Side-chain replacements in an antibody Fv modelled against a Bacillota (Fe-S)-binding protein

The starting design is an antibody Fv, made of heavy and light variable domains, that sits against helices, strands and the C-terminal tail of an (Fe-S)-binding protein from Bacillota. The target sequence may represent one domain of that protein. All structures and binding changes described here come from computation, and none from laboratory measurement.

Target sequence: MEKAELYEMFQKGLASVAGECCLASKADLAAVLVEIFRKKDTQEVAIVESPLLKDTGVVSALKAAGIKTDTDYIRKNAPDDKGGVTEADYGIANLGSLVQMKDNVDDRIVETVADVYVGIVKLSKIVDTFDTMIDIMAETKPFPKFAGIITGPSRTADIECVGTVGVHGPRQYSVVVVKDA

Starting design: VH: DVQLQESGPSLVKPSQTLSLTCSVTGDSDSSNALSWIRKFPGNRLEYMGYVYDEEITVYNPSLKSRISITRDTSKNQYYLDLNSVTTEDTATYYCANHDLEYWGQGTLVTVSA VL: DIVLTQSPATLSVTPGNSVSLSCRASQSVRVLLHWYQQKSHESPRLLIKAASIRESGIPSRFSGSGSGTDFTLSINSVETEDFGMYFCQQSENLIFTFGGGTKLEIK

Predicted structure:
């Protein structure tokens, strides 16, 4: 499947789970994140820094834009920060899902507690289906301490509310696909 | 400071492969991404695709299986190959950087028997 | 594919007057809409990026506005060097698309 077709499938998959999707180059990633958080009225962000996020200057750009940015003490700080950013290891296009395969819990904490969550995924790490992702997991050695799938904002009908978006978890779920990584 | 220049044949016969080179000169510390765009008679522009760093290629699905974009890092050159051309592939071909800020001067390729 | 529709196809104007060129996208491109000028026998020249950001060296009489699906390029007090073709381009998708162009010509 061509990359363009795969990306379109991912856009549609994210839309089907009330997620948003946009593109950035490495050069634009920091500016795109600033724009997202400003548009969503977010002044405090917790970030788990990956090599890509360090190399693209995301933390410095958010701070220069007046957004409080926490990279340390994630368990303490992330619950108090409206925004959250992590880099996912993979994306599953037909589901609109992100995959974490990490030894550290910080990514999971940020993804769980943020009201405005932005996930970063490299275009090269988007796979077509869940079955493809399972094959990749089966071949991964050593297997990480955590493997999880993030599929859009939390939705629940267990409190007799049907179709409520973002009330009981992250209210907004955005993914930025980095097209030159 | 970056300069882009397309080169290659100006005439190609139908069913053959159109092959073009984009040579990049000047400061190259920025992006390793190069795009190809073509302009048909009648002013229609079509984005063909890009390559980043030999590893990531993205092609317009309209050109599926016919297009290849590659890079030679030793020469700082990029290549476009378009297979099985028809007269409908007659266009001016441009290379451009990732954000289409800098364009080559373009090279007209005519596909004619 | 995101289709960009430019109107009018041709715009005739007397130098010194102001004009507006329209670009409409078939779906939202947020602000990732860019404007180019192309004169005969020249390569496209980027004028405005991200809907409203003027490129370095572009005269202040050029300005852009819009978001989502409706975008406008404005040229205040058109000068004789401004005549030529104008294209919009979206970068919301991996595969960029261009509008069909507006020809700006002397009245």
């Amino acid at each position: 499947m061509e990359k363009a077709e795969l990306y379109e499938m991912f856009q549609k998959g994210l839309a089907s789970v009330a997620g948003e999707c946009c593109l950035a180059s490495k050069a634009d990633l920091a500016a795109v994140l600033v724009e997202i958080f400003r548009k969503k009225d977010t002044q405090e962000v917790a970030i788990v820094e990956s090599p890509l996020l360090k190399d693209t200057g995301v933390v410095s750009a958010l701070k220069a834009a007046g957004i409080k940015t926490d990279t340390d003490y994630i368990r303490k700080n992330a619950p108090d920060d409206k925004g959250g950013v992590t880099e996912a290891d993979y994306g599953i296009a037909n589901l609109g899902s992100l995959v974490q395969m990490k030894d550290n819990v910080d990514d999971r904490i940020v993804e769980t507690v943020a009201d405005v969550y932005v996930g970063i995924v490299k275009l090269s790490k988007i796979v077509d289906t869940f079955d493809t992702m399972i094959d990749i997991m089966a071949e991964t050695k050593p297997f990480p301490k955590f493997a999880g799938i993030i599929t859009g904002p939390s939705r629940t009908a267990d409190i007799e509310c049907v179709g409520t978006v973002g009330v009981h978890g992250p209210r907004q779920y955005s993914v930025v696909v980095v097209k030159d990584a | 400071d970056v300069q882009l220049q397309e080169s290659g044949p100006s005439l190609v016969k139908p069913s053959q492969t159109l092959s073009l080179t984009c040579s990049v000169t000047g400061d190259s510390d920025s992006s390793n991404a190069l795009s190809w765009i073509r302009k048909f008679p009648g002013n229609r522009l079509e984005y063909m695709g890009y390559v980043y760093d030999e590893e990531i290629t993205v092609y317009n699905p309209s050109l599926k299986s016919r297009i290849s974009i590659t890079r030679d890092t030793s020469k700082n050159q990029y290549y476009l190959d378009l297979n099985s051309v028809t007269t409908e592939d007659t266009a001016t071909y441009y290379c451009a950087n990732h954000d289409l800020e800098y364009w080559g001067q373009g090279t007209l390729v005519t596909v004619s028997a | 594919d995101i289709v960009l529709t430019q109107s009018p196809a041709t715009l005739s104007v007397t130098p010194g007057n102001s004009v507006s060129l329209s670009c409409r996208a078939s779906q939202s491109v947020r602000v990732l809409l860019h404007w180019y000028q192309q004169k005969s026998h020249e390569s496209p020249r980027l004028l405005i990026k991200a809907a409203s950001i003027r490129e370095s060296g572009i005269p202040s009489r050029f300005s852009g506005s819009g978001s989502g699906t409706d975008f406008t390029l404005s040229i205040n007090s058109v000068e004789t060097e401004d005549f030529g073709m104008y294209f919009c381009q979206q970068s919301e998708n991996l595969i960029f698309t261009f509008g069909g162009g507006t020809k700006l010509e002397i009245k």

Numbering is sequential along each chain and follows no antibody scheme. Binder residues are marked heavy or light, and all others belong to the target.

At the target's tail, heavy Tyr50 hydrogen-bonds to the backbone of Lys179, and heavy His98 packs against and hydrogen-bonds to the same lysine. Heavy Tyr52 rests on Asp180 and hydrogen-bonds to Lys26, while heavy Ile56 covers Asp180 and Ala181. Heavy Val58, heavy Pro61 and light Ile95 lie along the target's N-terminal helix, where light Asp1 sits near the like-charged Glu8. Light Asn93 hydrogen-bonds to target Gln11, and light Leu94 nestles among target Tyr7, Leu23, Leu123 and Lys179. Each step is made on, and compared with, the best design so far, called the baseline.

Step 1. The binder is altered by heavy p.Tyr52Glu in CDR-H2, and its predicted grip on the target is greatly loosened. The tyrosine hydrogen-bonds to target Lys26 and packs against Asp180, whereas the glutamate variant cannot be placed reliably. Losing a broad ring and bringing a negative charge near the aspartate may both contribute. The baseline stands.

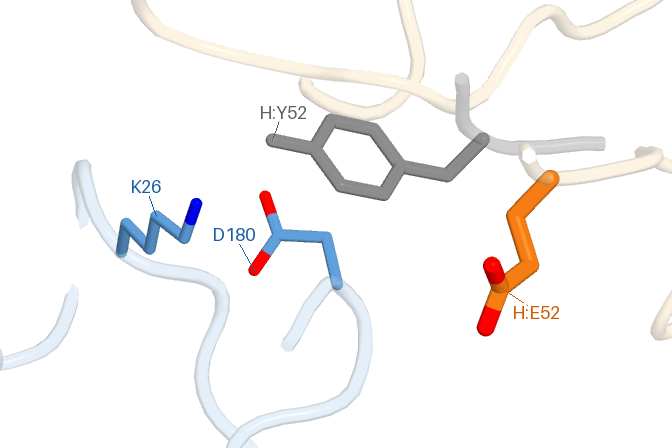
Heavy p.Tyr52Glu beside target Lys26 and Asp180, with the old side chain gray, the new one orange and target residues blue. In every panel, a dashed line is a polar contact in that particular model; the description keeps to bonds found in a majority of the models.

Step 2. With heavy p.Asp99Gly in CDR-H3 and light p.Arg30Tyr in CDR-L1, the binder is predicted to grip the target much worse. Beforehand, heavy Asp99 has no consistent contact and light Arg30 only grazes target Cys22. The variant yields no trustworthy arrangement, so the contacts neither explain the loss nor assign it to one replacement. Both are discarded.

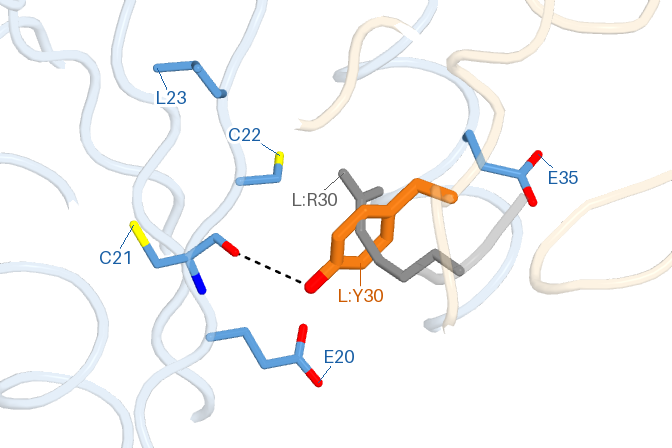
Light p.Arg30Tyr near target Glu20, Cys22 and Glu35.

Step 3. Were the binder to take on heavy p.Tyr52Gln, the expected result would be a loss of binding. The tyrosine's contacts with target Lys26 and Asp180 again give way to an uncertain placement. Glutamine is neutral, which suggests that the missing ring matters apart from any charge repulsion. Heavy Tyr52 stays.

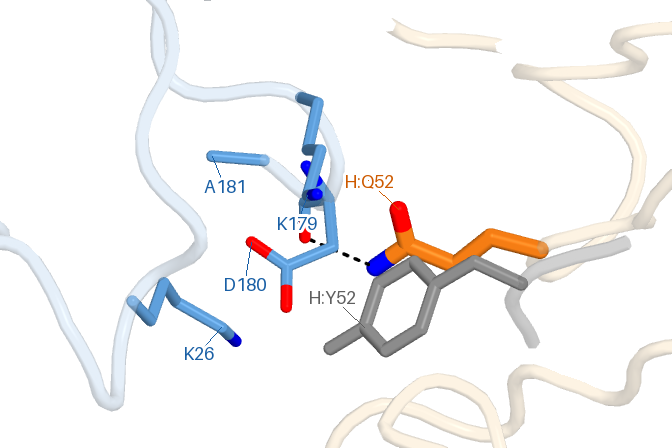
Heavy p.Tyr52Gln with target Lys26, Lys179, Asp180 and Ala181.

Step 4. Light p.Ile95Met in CDR-L3 is predicted to leave complex formation essentially unaffected. Isoleucine packs against target Ala4, while the more flexible methionine finds no lasting partner. Heavy Ile56 moves from Ala181 to Lys3 and Leu123, heavy Tyr52 picks up Ala181, and heavy Val58 and Pro61 lose packing on the N-terminal helix. These shifts appear to cancel, and the replacement is not kept.

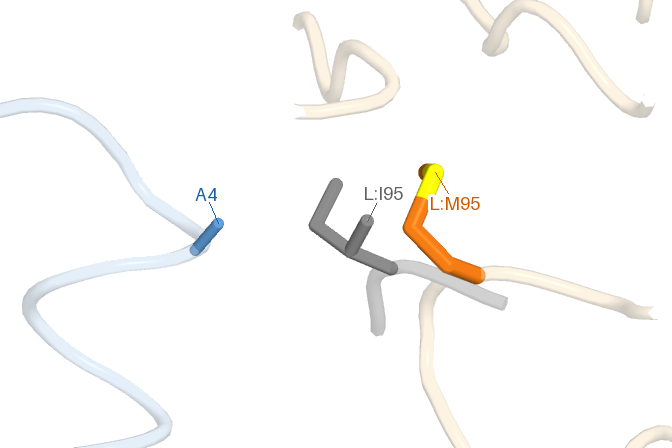
Light p.Ile95Met next to target Ala4.

Step 5. Heavy p.Tyr59Gly and light p.Ile95Val together loosen the modelled grip. Heavy Tyr59, in CDR-H2, skims target Glu2 and Ala4, and light Ile95 packs on Ala4; neither smaller residue holds a contact. Gains elsewhere, including a salt bridge from light Arg30 to target Glu35, do not compensate. Reduced bulk or a more flexible heavy-chain backbone could be responsible, but the replacements are not separated. The baseline is unchanged.

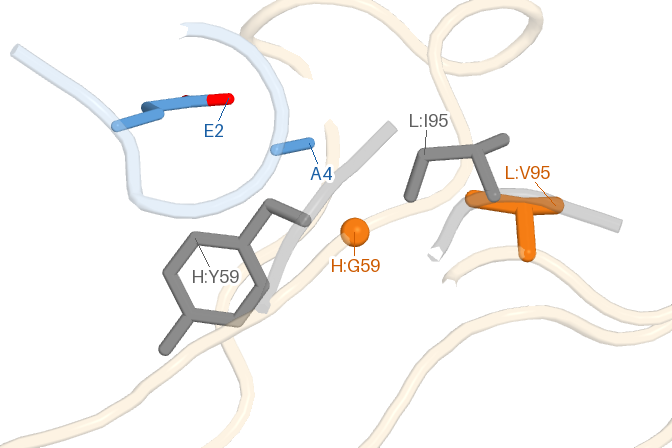
Heavy p.Tyr59Gly and light p.Ile95Val with target Glu2 and Ala4.

Step 6. With light p.Asn93Tyr in CDR-L3, the binder is expected to grip the target worse. The asparagine's hydrogen bond to target Gln11 disappears, and the ring only brushes Gln11 and Leu23. Although heavy His98 gains a hydrogen bond to Asp180, the site seems a poor fit for a bulky aromatic group. The replacement is dropped.

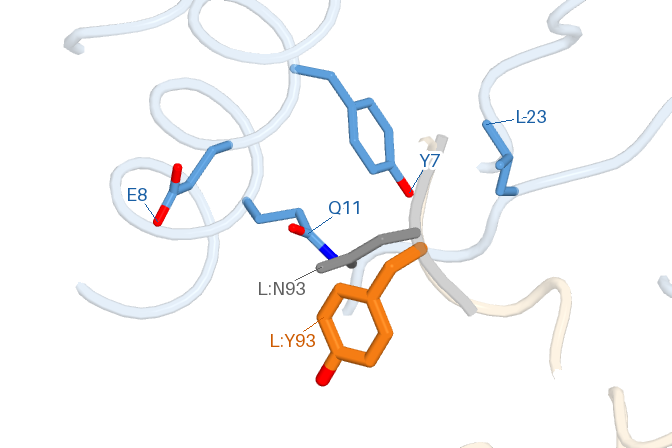
Light p.Asn93Tyr among target Tyr7, Glu8, Gln11 and Leu23.

Step 7. Were the binder to take on light p.Glu92Ala in CDR-L3, the predicted result would be an improvement in binding. The glutamate makes only glancing contact with target Tyr7, Gln11, Cys21 and Leu23, and alanine just reaches Leu23. Meanwhile, light Arg30 forms salt bridges with target Glu20 and Glu35. Removing an unpaired acid near this acidic surface plausibly reduces repulsion and frees the arginine to engage it. This design becomes the baseline.

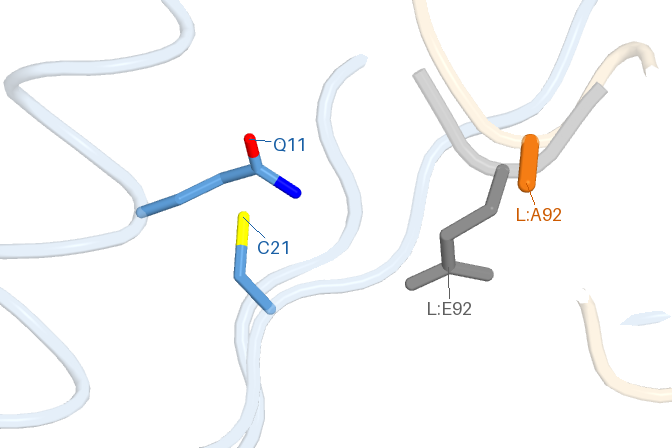
Light p.Glu92Ala near target Gln11 and Cys21.

Step 8. Heavy p.Tyr52Glu, made on the new baseline, likely disfavors complex formation according to the model. Here the tyrosine packs against target Asp180 and Ala181, while glutamate scarcely reaches Ala181. The baseline shows no hydrogen bond to Lys26, so the ring's value probably lies mainly in covering the tail. The tyrosine is retained.

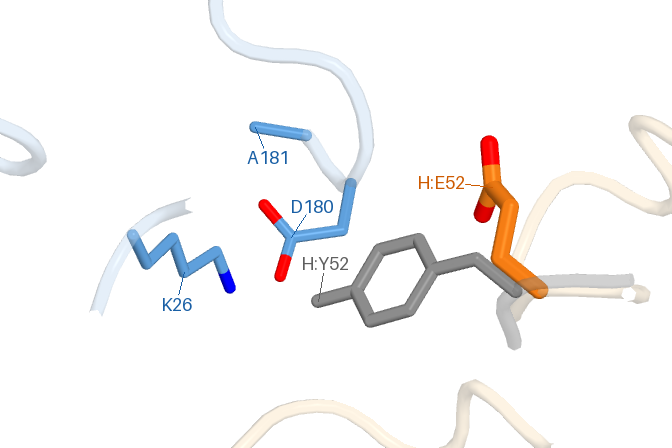
Heavy p.Tyr52Glu with target Lys26, Asp180 and Ala181.

Step 9. The binder is altered by heavy p.Ser31Val in CDR-H1 and heavy p.Tyr52Glu, and its computed grip is loosened. The serine's faint contact with target Asp180 vanishes, and glutamate trades the tyrosine's packing on Asp180 and Ala181 for a slight touch on Lys179. Light Ser91 gains a backbone hydrogen bond to Lys179. The result resembles step 8, so the lost ring could account for it without any effect of valine. Neither replacement is kept.

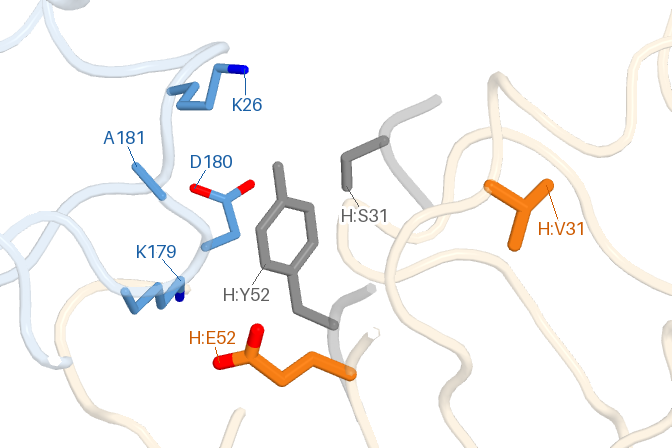
Heavy p.Ser31Val and heavy p.Tyr52Glu with target Lys26, Lys179, Asp180 and Ala181.

Step 10. With heavy p.Tyr59His, the predicted grip is about the same. The tyrosine has no stable contact in this baseline, and histidine adds a hydrogen bond to target Glu2, but light Arg30 loses its salt bridge to Glu20. The changes may offset each other, or both may be worth little, as exposed polar contacts often are. The baseline stands.

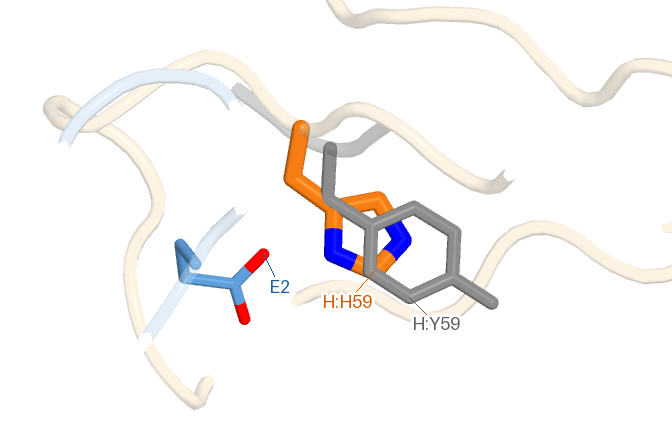
Heavy p.Tyr59His beside target Glu2.

Step 11. Were the binder to take on heavy p.His98Glu in CDR-H3, binding would be expected to improve. Histidine packs against target Lys179; glutamate packs against both Lys179 and Asp180, and heavy Ile56 also gains Asp180. Attraction to the lysine may help, but no salt bridge appears and the new acid lies close to the like-charged aspartate, so the contacts explain the gain only partly. The replacement joins light Ala92 in the baseline.

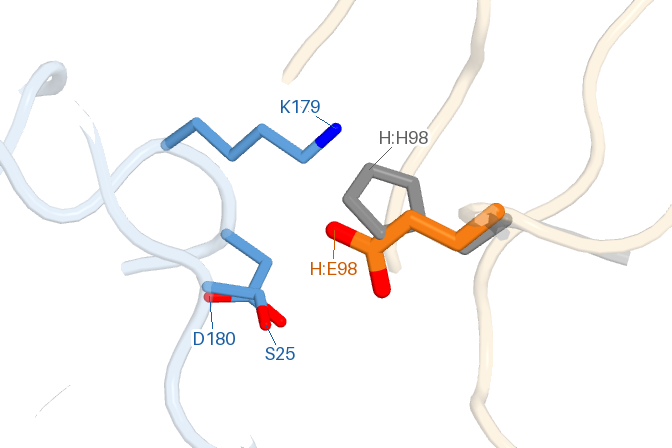
Heavy p.His98Glu with target Ser25, Lys179 and Asp180.

Step 12. Heavy p.Ile56Gln in CDR-H2, combined with light p.Arg30Lys, is predicted to disfavor complex formation. Glutamine gives up the isoleucine's packing on target Asp180 and Ala181 for contact with Ser124 and a hydrogen bond to the Lys179 backbone. Lysine pairs with target Glu20 and rests on Cys22, whereas arginine pairs with Glu35 near the like-charged Lys39. Heavy Tyr52 exchanges its hydrogen bond to Lys26 for one to the Asp180 backbone. Lost nonpolar cover or the lost Glu35 pairing could be the cause, and both replacements are set aside.

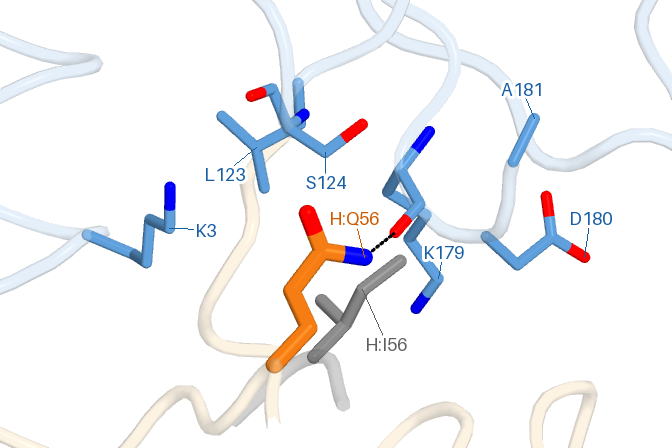
Heavy p.Ile56Gln among target Lys3, Leu123, Ser124, Lys179, Asp180 and Ala181.

Step 13. The binder is altered by heavy p.Tyr52Glu and heavy p.Asp99Ser, and its modelled grip is greatly loosened. Serine removes the aspartate's unfavorable approach to target Asp28 but hardly contacts Ala27. Glutamate loses the tyrosine's Lys26 hydrogen bond and only skims Asp180 and Ala181, while heavy Ile56 also leaves the tail. Ring loss fits the earlier results, though the serine may add to the penalty. The baseline is unchanged.

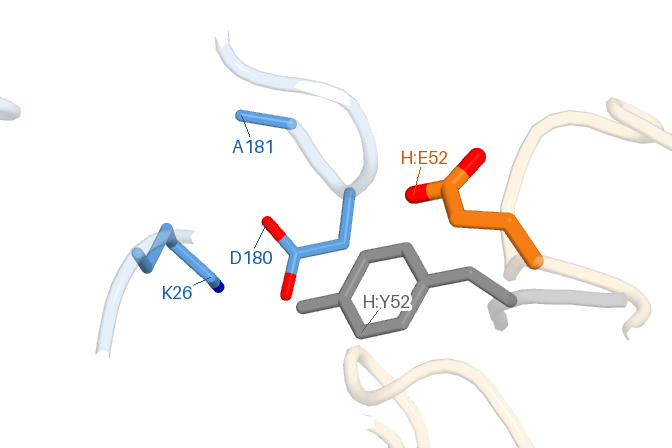
Heavy p.Tyr52Glu near target Lys26, Asp180 and Ala181.

Step 14. With light p.Val31Ile in CDR-L1 and light p.Ala92Ser, the binder is predicted to grip the target better. Valine merely grazes target Glu35, whereas the longer isoleucine packs on Ala31 and Glu35 in the same helix. Serine, like alanine, stays in slight contact with Leu23. Elsewhere, heavy Asp99 hydrogen-bonds to target Ser25, heavy Tyr52 gains Ala181, and heavy Ile56 shifts from the tail to Leu123. Fuller packing on the helix is a plausible reason, although neither replacement is tested alone. Both enter the baseline.

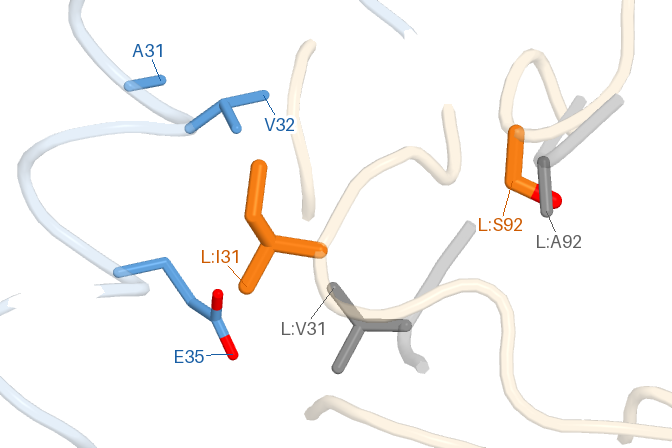
Light p.Val31Ile and light p.Ala92Ser, shown with target Ala31, Val32 and Glu35.

Step 15. Were the binder to take on light p.Asn93Gln and light p.Phe96Asp in CDR-L3, the computed result would be an improvement in binding. Before the change, asparagine only brushes target Leu23 and phenylalanine only brushes Lys179. Afterwards, glutamine makes a backbone hydrogen bond with Lys179 and aspartate forms a salt bridge to it. Heavy Asp99 loses its Ser25 hydrogen bond but clears Asp28 and settles on Ala27. Giving the lysine an opposite charge is an attractive explanation, though the pair shares the credit. Both are carried forward.

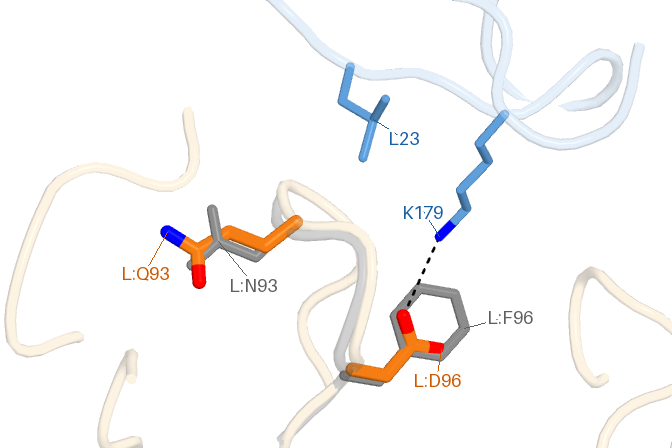
Light p.Asn93Gln and light p.Phe96Asp with target Leu23 and Lys179.

Step 16. Heavy p.Tyr52Asn likely disfavors formation of the modelled complex. The short amide scarcely reaches target Asp180 and Ala181, on which the tyrosine packs. Heavy Ile56 also loses Leu123 and Ser124, and light Ile31 loses Val32, suggesting that the ring helps seat the wider interface. The baseline keeps its tyrosine.

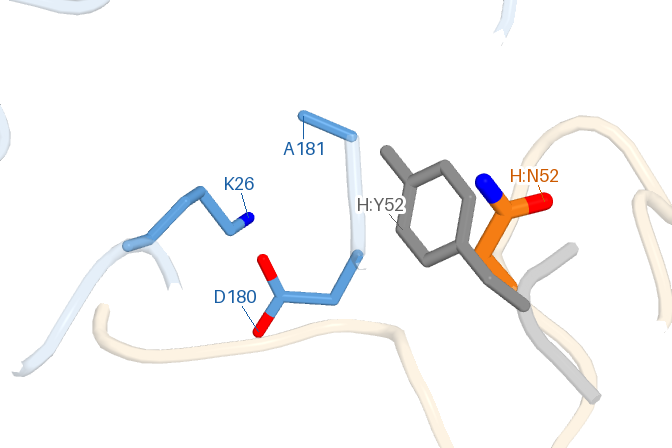
Heavy p.Tyr52Asn with target Lys26, Asp180 and Ala181.

Step 17. The binder is altered by heavy p.Ser30Asn in CDR-H1, and its predicted grip stays much as it was. Both side chains make only marginal contact with target Lys26. The backbone hydrogen bond between light Gln93 and target Lys179 lapses without evident cost, hinting that it contributes little. The replacement is not adopted.

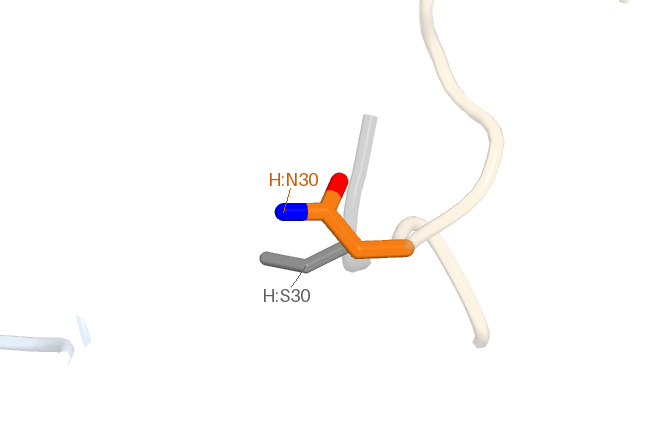
Heavy p.Ser30Asn, with no target residue near enough to be drawn.

The best design overall is that of step 15. It differs from the start by heavy p.His98Glu and light p.Val31Ile, p.Glu92Ser, p.Asn93Gln and p.Phe96Asp. It is predicted to bind far better than the starting design, and its interface is modelled with confidence.

Final design: VH: DVQLQESGPSLVKPSQTLSLTCSVTGDSDSSNALSWIRKFPGNRLEYMGYVYDEEITVYNPSLKSRISITRDTSKNQYYLDLNSVTTEDTATYYCANEDLEYWGQGTLVTVSA VL: DIVLTQSPATLSVTPGNSVSLSCRASQSVRILLHWYQQKSHESPRLLIKAASIRESGIPSRFSGSGSGTDFTLSINSVETEDFGMYFCQQSSQLIDTFGGGTKLEIK

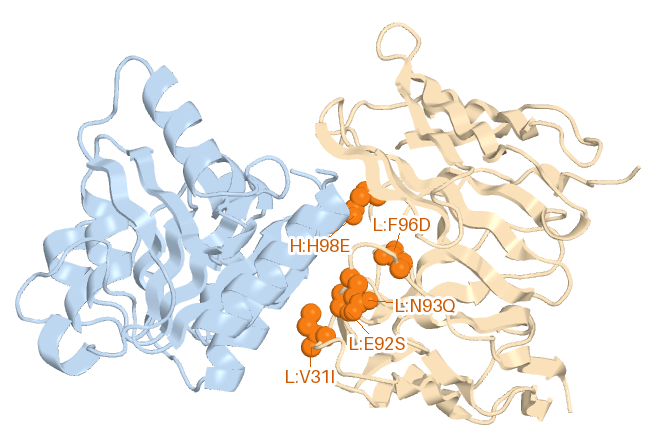
The final complex, with the target pale blue, the binder pale orange and side chains that differ from the start as orange spheres.

The predictions favor a binder that surrounds the target's C-terminal tail. Target Lys179 is served by heavy Tyr50, which packs on it and hydrogen-bonds to its backbone, and by an acid at light position 96, introduced together with light Gln93. Glutamate is preferred to histidine at heavy position 98 despite its nearness to Asp180. Target Asp180 and Ala181 are best covered by the ring of heavy Tyr52.

Around the tail, the favored design places nonpolar side chains on three patches: heavy Ile56 on target Lys3, Leu123 and Ser124; light Leu94 on Ala4, Tyr7 and Leu23; and light Ile31 and Leu32 on the helix spanning Asp28 to Glu35. Light Arg30 pairs with target Glu35 and heavy Lys64 with Glu2 and Glu5, although the latter is untested. Light position 92 suits a small, uncharged residue.

The predictions argue against glutamate, glutamine or asparagine at heavy position 52, tyrosine at light position 93 and glutamate at light position 92. Replacing light Arg30, heavy Ile56 or heavy Asp99 also calls for caution, though each is changed only in combination with another replacement.